The binder covered a strand-rich face of a (S)-ureidoglycine aminohydrolase cupin domain-containing protein from Asteroideae, where an exposed strand edge runs beside aromatic and charged side chains. All structures and outcomes described here were predicted by models, and none was tested experimentally.

Target sequence: MASLMMVPPLASFSKKSKTVCKTSNSTHGGIRCVQRPLEEIYNIRVEKNVPKKRLAELGVSKWSTWRTGKCNVPWDWHVDQLVYIEEGEVRVVPEGSERHMSFVAGDLVRYPKWFEADLWFNGYYQERYSFRAYGDD

Starting minibinder, 84 residues: QPLLSDEEFQQIMSEMAERYGSPVALFRRLPREILDLLFRDGERRRVTYPDGTTSYIEREGNTLNLYDDSGEPISSRTFPEKDQ

This is the structural model for those sequences.
Amino acid sequence: MASLMMVPPLASFSKKSKTVCKTSNSTHGGIRCVQRPLEEIYNIRVEKNVPKKRLAELGVSKWSTWRTGKCNVPWDWHVDQLVYIEEGEVRVVPEGSERHMSFVAGDLVRYPKWFEADLWFNGYYQERYSFRAYGDD
Amino acid sequence: QPLLSDEEFQQIMSEMAERYGSPVALFRRLPREILDLLFRDGERRRVTYPDGTTSYIEREGNTLNLYDDSGEPISSRTFPEKDQ
Repeated sequence: MASLMMVPPLASFSKKSKTVCKTSNSTHGGIRCVQRPLEEIYNIRVEKNVPKKRLAELGVSKWSTWRTGKCNVPWDWHVDQLVYIEEGEVRVVPEGSERHMSFVAGDLVRYPKWFEADLWFNGYYQERYSFRAYGDD
Repeated sequence: QPLLSDEEFQQIMSEMAERYGSPVALFRRLPREILDLLFRDGERRRVTYPDGTTSYIEREGNTLNLYDDSGEPISSRTFPEKDQ
């Protein structure tokens, strides 16, 4: 049930980033905004530089593998997905956002059900993945 | 386990191609659970997309390979072996 959706290139979504502004940051002649991390807004859980012991506990060696070269693809998650990145980088642009998250080799990422994003791969990319139906943890 | 007929295969692929619109998006969505209904070992099957382009998906054991219409590899997925 892993899947990707076709999406226009990021450049065709060329508007400036939307920002969430606090009124305390408003001044005459400009608005200063404090942006929440996208991971917090979209409930993306990330562990960086995950040690081998943690990977063994999760059974990552028994997960499926996905490999791709440079591309961009849309994605909507119909189920939670746990991803360990072995090589490369994914840039994740949430639907409706002009900002991105970047995840790289050594990262363990959990994408929640119903999350939608454009995925950008700027070169060779390899991941291990496991789908987590609700309550399967 | 019988392979889906060419008509059944093409109907499923057409629906997925319409929904997802690109080779990588469709390829990543293929369910592991029905691989044996979609491909015999060593089989390459063609998928056509709404813009008229094609791709090929080939099964090699527990690995699926995605190729563009010129035969260049785009992506692959490898699944762990099922229980014996």

The binder's fourth strand, from I74 to T78, paired with target residues T65 to G69. Its second helix set V24, R28 and R29 against target V73, W66 and W75, and D76, respectively. Each round mutated the best design so far, the incumbent, and was judged against it.

Round 1 changed S to Y at position 22, R to P at 28 and S to K at 76, and the predicted hold on the target was far looser. No reliable pose emerged. R28 had lain against target W66 and W75 and formed a salt bridge with E127. Proline cannot do this and disrupts helices, making it a likelier cause than the mutations at loop S22 or strand S76.

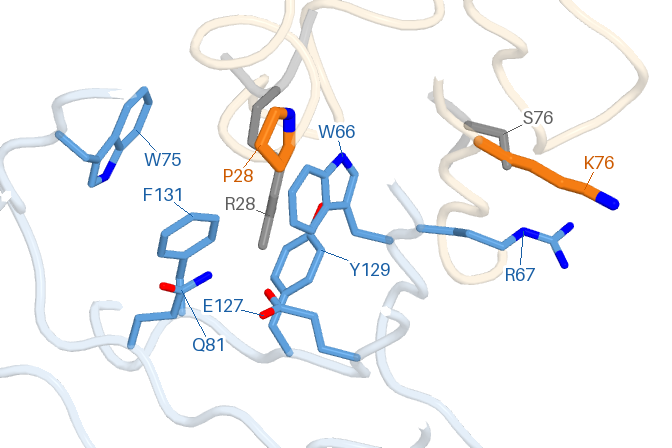
R to P at 28 and S to K at 76 near target W66, R67, W75 and E127, with old side chains gray, new ones orange and the target blue. In every panel, a dashed line is a polar contact in that particular model; the text counts only contacts that most of the models share.

In round 2, Y to F at position 20, V to I at 24 and A to G at 25 left the modelled hold much weaker. The binder could not be placed with confidence. Y20 had only grazed the target, whereas V24 and A25 had both rested on target L4. Glycine may have destabilized their helix.

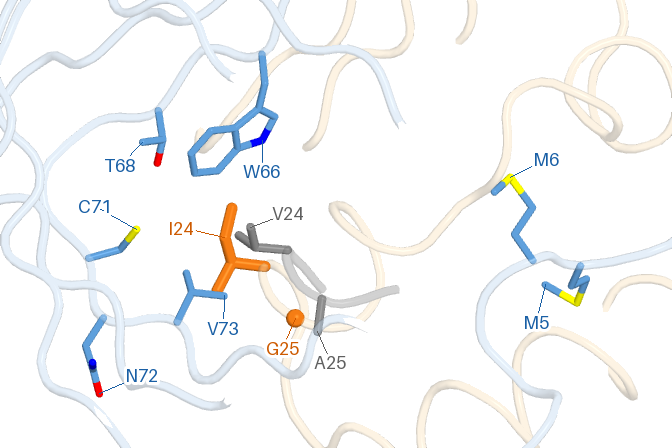
V to I at 24 and A to G at 25 near target W66, C71 and V73.

With S to N at position 22, V to S at 24 and S to E at 75, predicted binding fell sharply in round 3, and the pose was uncertain. Serine removed a nonpolar side chain from target L4 and V73. Glutamate was perhaps too large to replace S75, which had hydrogen-bonded to target W66 and the R67 backbone.

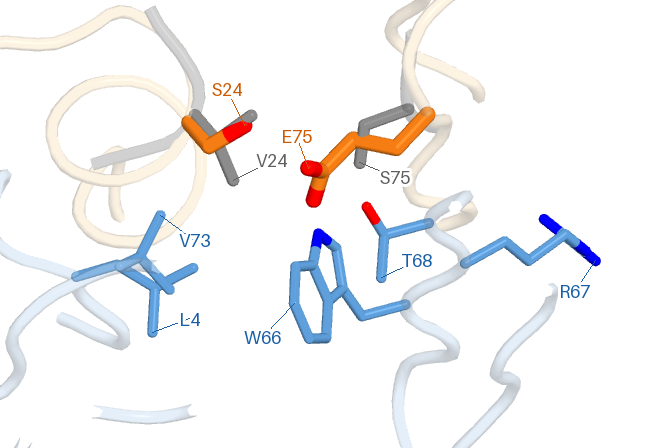
S to E at 75 and V to S at 24, laid onto the earlier pose, near target L4, W66 and V73.

Round 4 changed I to S at position 74 and P to A at 80, and the predicted hold was firmer. The pose shifted, with position 74 keeping its backbone bond to target G69 while S76 and T78 lost hydrogen bonds to target R67. A80 still touched target W63 and gained a backbone hydrogen bond to S64, perhaps because alanine has the amide hydrogen that proline lacks. This variant became the incumbent.

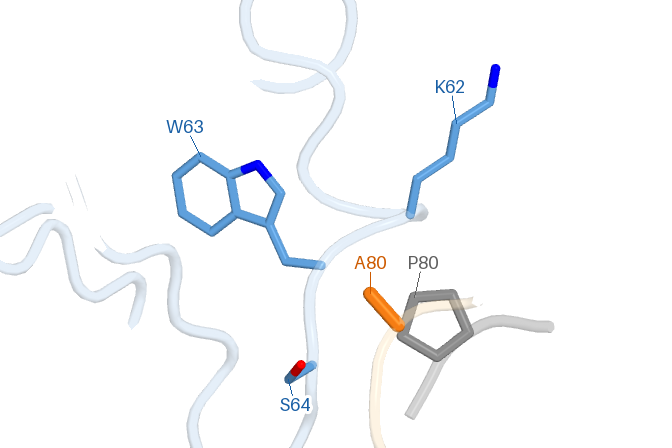
P to A at 80 near target K62, W63 and S64.

In round 5, S to Q at position 22, F to L at 79 and A to M at 80 greatly loosened the computed hold, leaving no dependable pose. Of these loop residues, only A80 had made substantial contact, and methionine may have fitted poorly beside target W63 and S64.

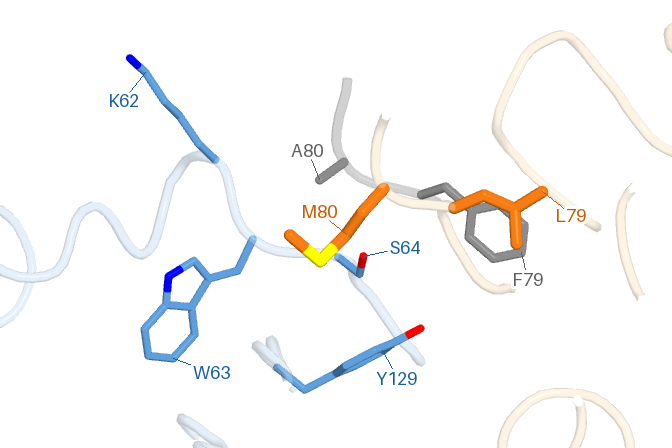
A to M at 80 and F to L at 79 near target W63, S64 and Y129.

After Y to H at position 20 and R to Y at 29, predicted binding dropped steeply in round 6. H20 only brushed the target. Y29, in the second helix, lay against target W75 and F131 but gave up arginine's salt bridge to D76. In the shifted pose, S75 also lost its hydrogen bonds, so the added aromatic contact apparently compensated poorly.

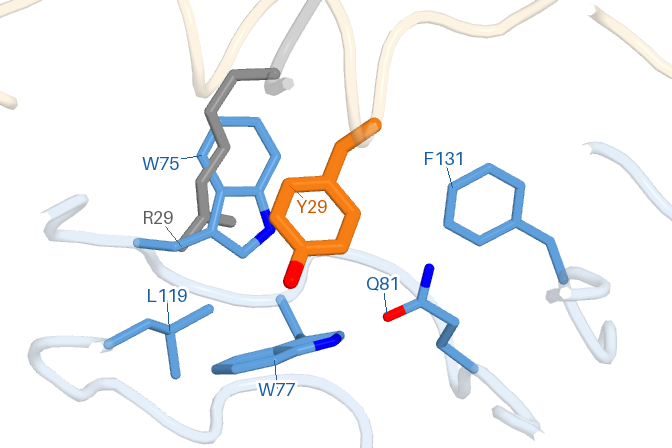
R to Y at 29, with the old binder laid onto the new pose, near target W75 and F131.

Round 7 changed V to I at position 24, P to Q at 31 and D to N at 83, and the predicted hold was neither firmer nor looser. I24 met target W66, C71 and V73 just as valine had, suggesting room for either. Q31 reached target M6, N83 made no lasting contact, and the incumbent stayed.

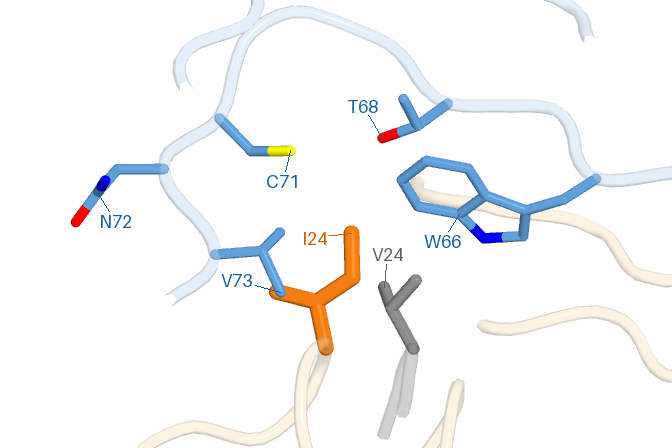
V to I at 24 near target W66, C71 and V73.

In round 8, S to L at position 75 and F to Y at 79 left the modelled hold far looser, with no trustworthy pose. F79 had been peripheral, but S75 sat within the paired strand. Leucine added bulk there and removed a hydroxyl suited to hydrogen bonding near target W66 and R67.

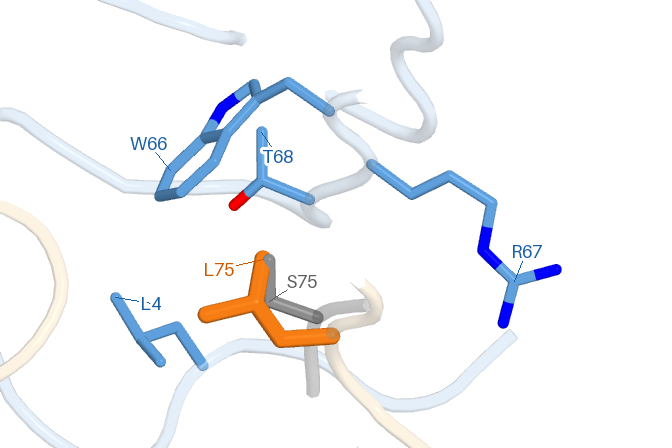
S to L at 75 near target W66, R67 and T68.

With A to V at position 25, S to V at 75 and A to D at 80, predicted binding fell heavily in round 9. The pose shifted, V25 leaned on target V73 and P74, and D80 added a hydrogen bond to target S64. V75 touched target W66 but lost serine's hydrogen bonds, which probably outweighed those gains.

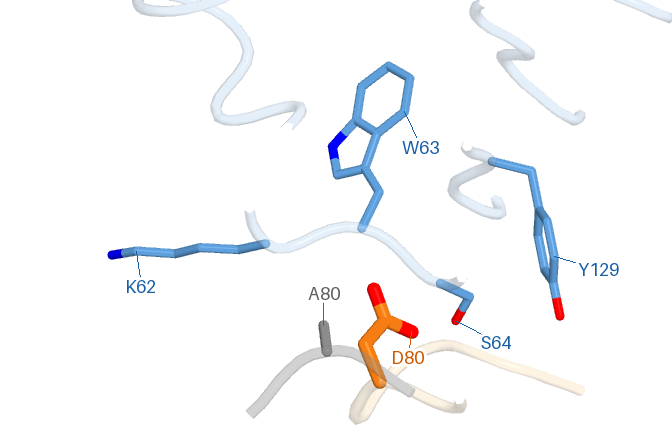
A to D at 80 near target W63 and S64.

Round 10 changed P to Q at position 31, R to L at 77 and E to P at 81, and the predicted hold was firmer. On the paired strand, R77 had touched target W66 and hydrogen-bonded to Y129, whereas L77 nestled against both rings. The pose shifted, bringing R28 against target Y129 too. Since Q31 made no steady contact and P81 only skimmed target K62, leucine's fit to this aromatic patch was the likeliest explanation. All three mutations were carried forward.

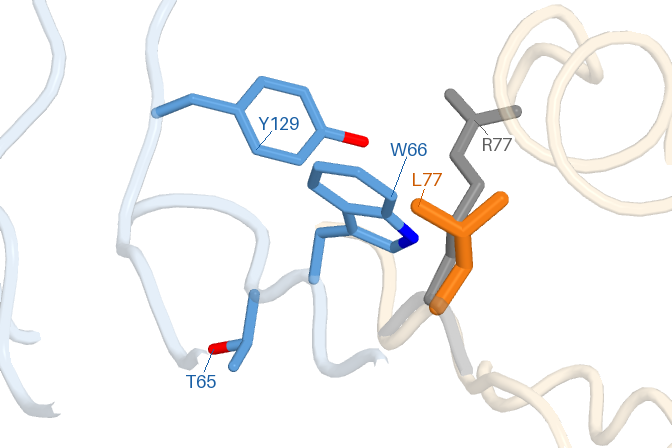
R to L at 77 near target W66 and Y129.

In round 11, R to G at position 32 and S to L at 74 tightened the modelled hold, and both entered the incumbent. The contacts did not explain the gain: loop position 32 stayed clear of the target, and position 74 kept its backbone bond to target G69. Leucine may simply have supported the strand better.

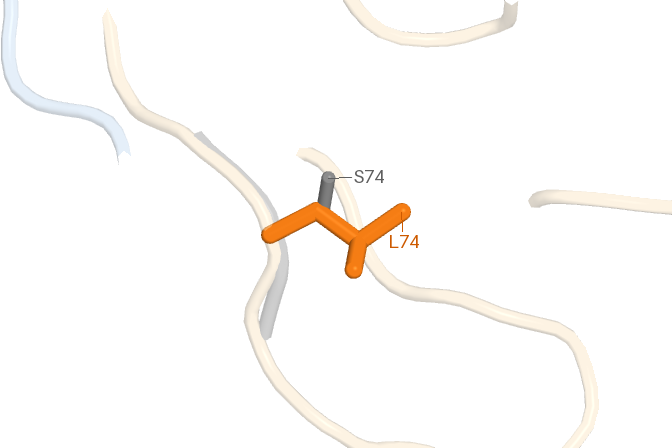
S to L at 74, with no target residue close enough to be drawn.

After R to W at position 28 and R to V at 29, predicted binding went down sharply in round 12. In a shifted pose, W28 contacted target W66, V73, W75 and L119, and V29 still touched W75. The salt bridges to target E127 and D76 were gone, however, suggesting that nonpolar contact could not replace charge pairing here.

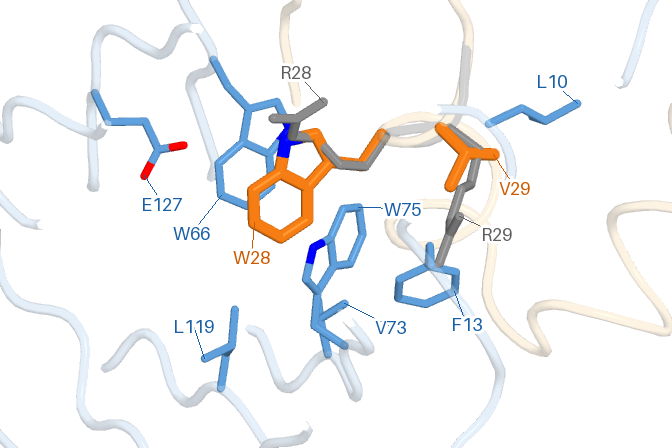
R to W at 28 and R to V at 29, with the old binder laid onto the new pose, near target W66, W75 and E127.

Round 13 changed A to V at position 25, R to Y at 28 and A to R at 80, and the predicted hold was far looser. V25 met target V73, while R80 kept the backbone bond to target S64 but left W63. Y28 stayed against target W66 and W75, yet offered E127 only a neutral hydrogen bond, probably a poor substitute for a salt bridge.

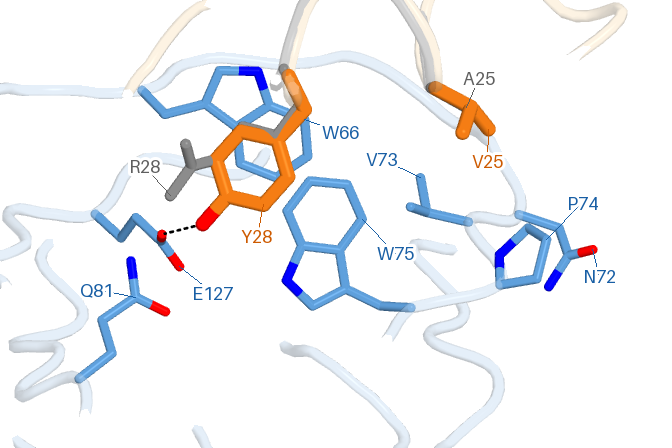
R to Y at 28 and A to V at 25, with the old binder laid onto the new pose, near target V73, W75 and E127.

In round 14, R to H at position 28 and L to E at 74 left the computed hold much weaker. The pose shifted, and the shorter, largely uncharged H28 kept target W66 and W75 but lost V73, Y129 and E127. E74 lost the backbone bond to target G69, so both helix and strand may have suffered.

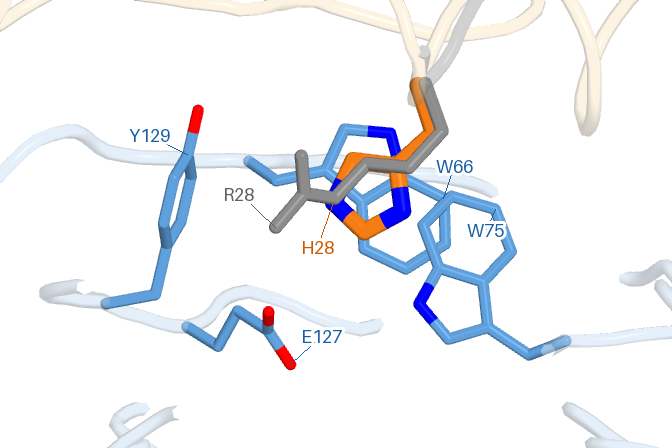
R to H at 28, with the old binder laid onto the new pose, near target W66, W75 and E127.

With R to I at position 28 and S to D at 75, predicted binding fell steeply in round 15, and no pose was credible. Isoleucine could not pair with target E127, and aspartate put a charge where serine had fitted against target W66 and T68. Either could have been responsible.

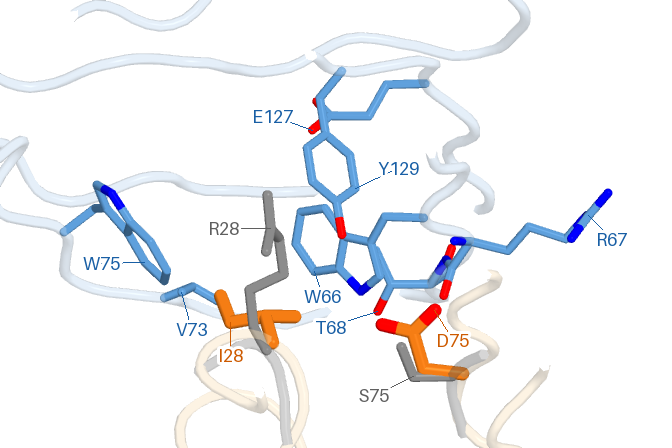
R to I at 28 and S to D at 75, laid onto the earlier pose, near target W66, T68 and E127.

Round 16 changed A to S at position 25 and S to A at 76, and the predicted hold was about the same. S25 gained a hydrogen bond to the target N72 backbone, while R28 lost touch with target V73. A76 preserved the backbone pairing with target R67, suggesting that this hydroxyl was dispensable. The incumbent was retained.

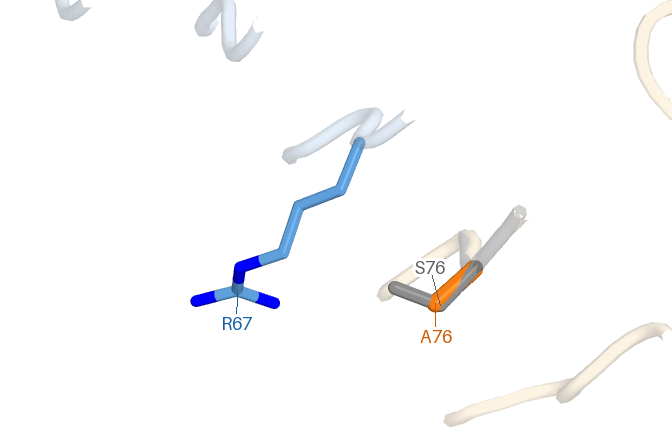
S to A at 76 near target R67.

In round 17, R to K at position 29 and S to G at 75 loosened the modelled hold. K29 kept the salt bridge to target D76 but no longer rested on W75. G75 lost serine's hydrogen bonds, suggesting that small size alone was insufficient there, although lysine may have shared the cost.

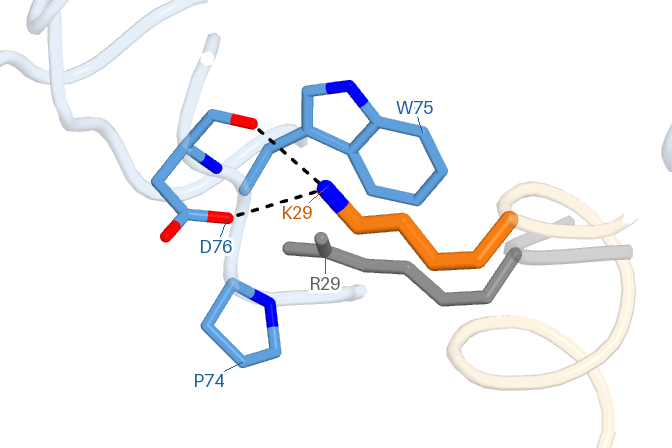
R to K at 29 near target W75 and D76.

After L to S at position 74 and A to V at 80, predicted binding went down in round 18. Both backbone bonds, to target G69 and S64, survived, and V80 added contact with S64, while R28 slipped from target V73. These small differences did not clearly explain the decline, though it agreed with round 11 in suggesting leucine over serine at 74.

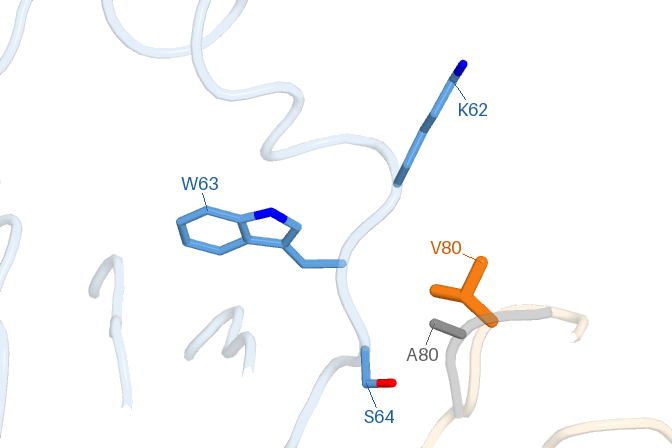
A to V at 80 near target W63 and S64.

The best design overall came from round 11, with a confidently modelled interface and far stronger predicted binding than the start. It carried P to Q at position 31, R to G at 32, I to L at 74, R to L at 77, P to A at 80 and E to P at 81.

Final sequence: QPLLSDEEFQQIMSEMAERYGSPVALFRRLQGEILDLLFRDGERRRVTYPDGTTSYIEREGNTLNLYDDSGEPLSSLTFAPKDQ

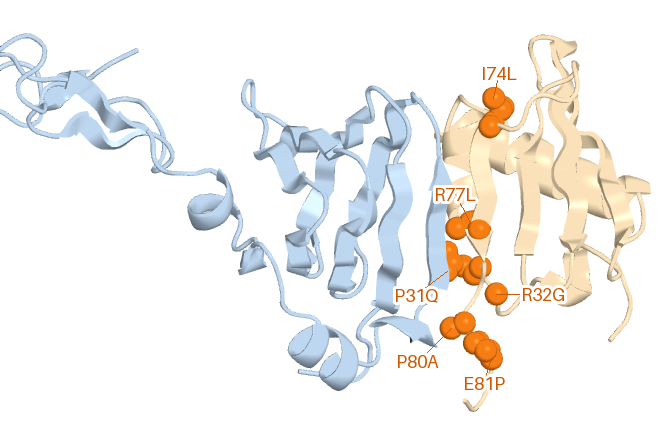
The final complex, with the target pale blue, the binder pale orange and side chains that differ from the start as orange spheres.

Because mutations always came in groups, the preferences of single positions remain inferences. On the helix, the predictions favored arginine at 28, whose long chain lay among target W66, W75 and Y129 while its charge met E127, and arginine at 29, against target W75 and D76. Valine or isoleucine suited position 24, near target C71.

On the strand, they favored unbroken backbone pairing along target T65 to G69, with leucine at 74, a hydrogen-bonding serine at 75, serine or alanine at 76, and leucine at 77 against target W66 and Y129. Alanine at 80 extended the contact to target W63 and S64. They disfavored removing either arginine's charge, replacing S75, enlarging position 80, or putting proline or glycine into the contacting helix, and added contacts did not appear to make up for lost salt bridges.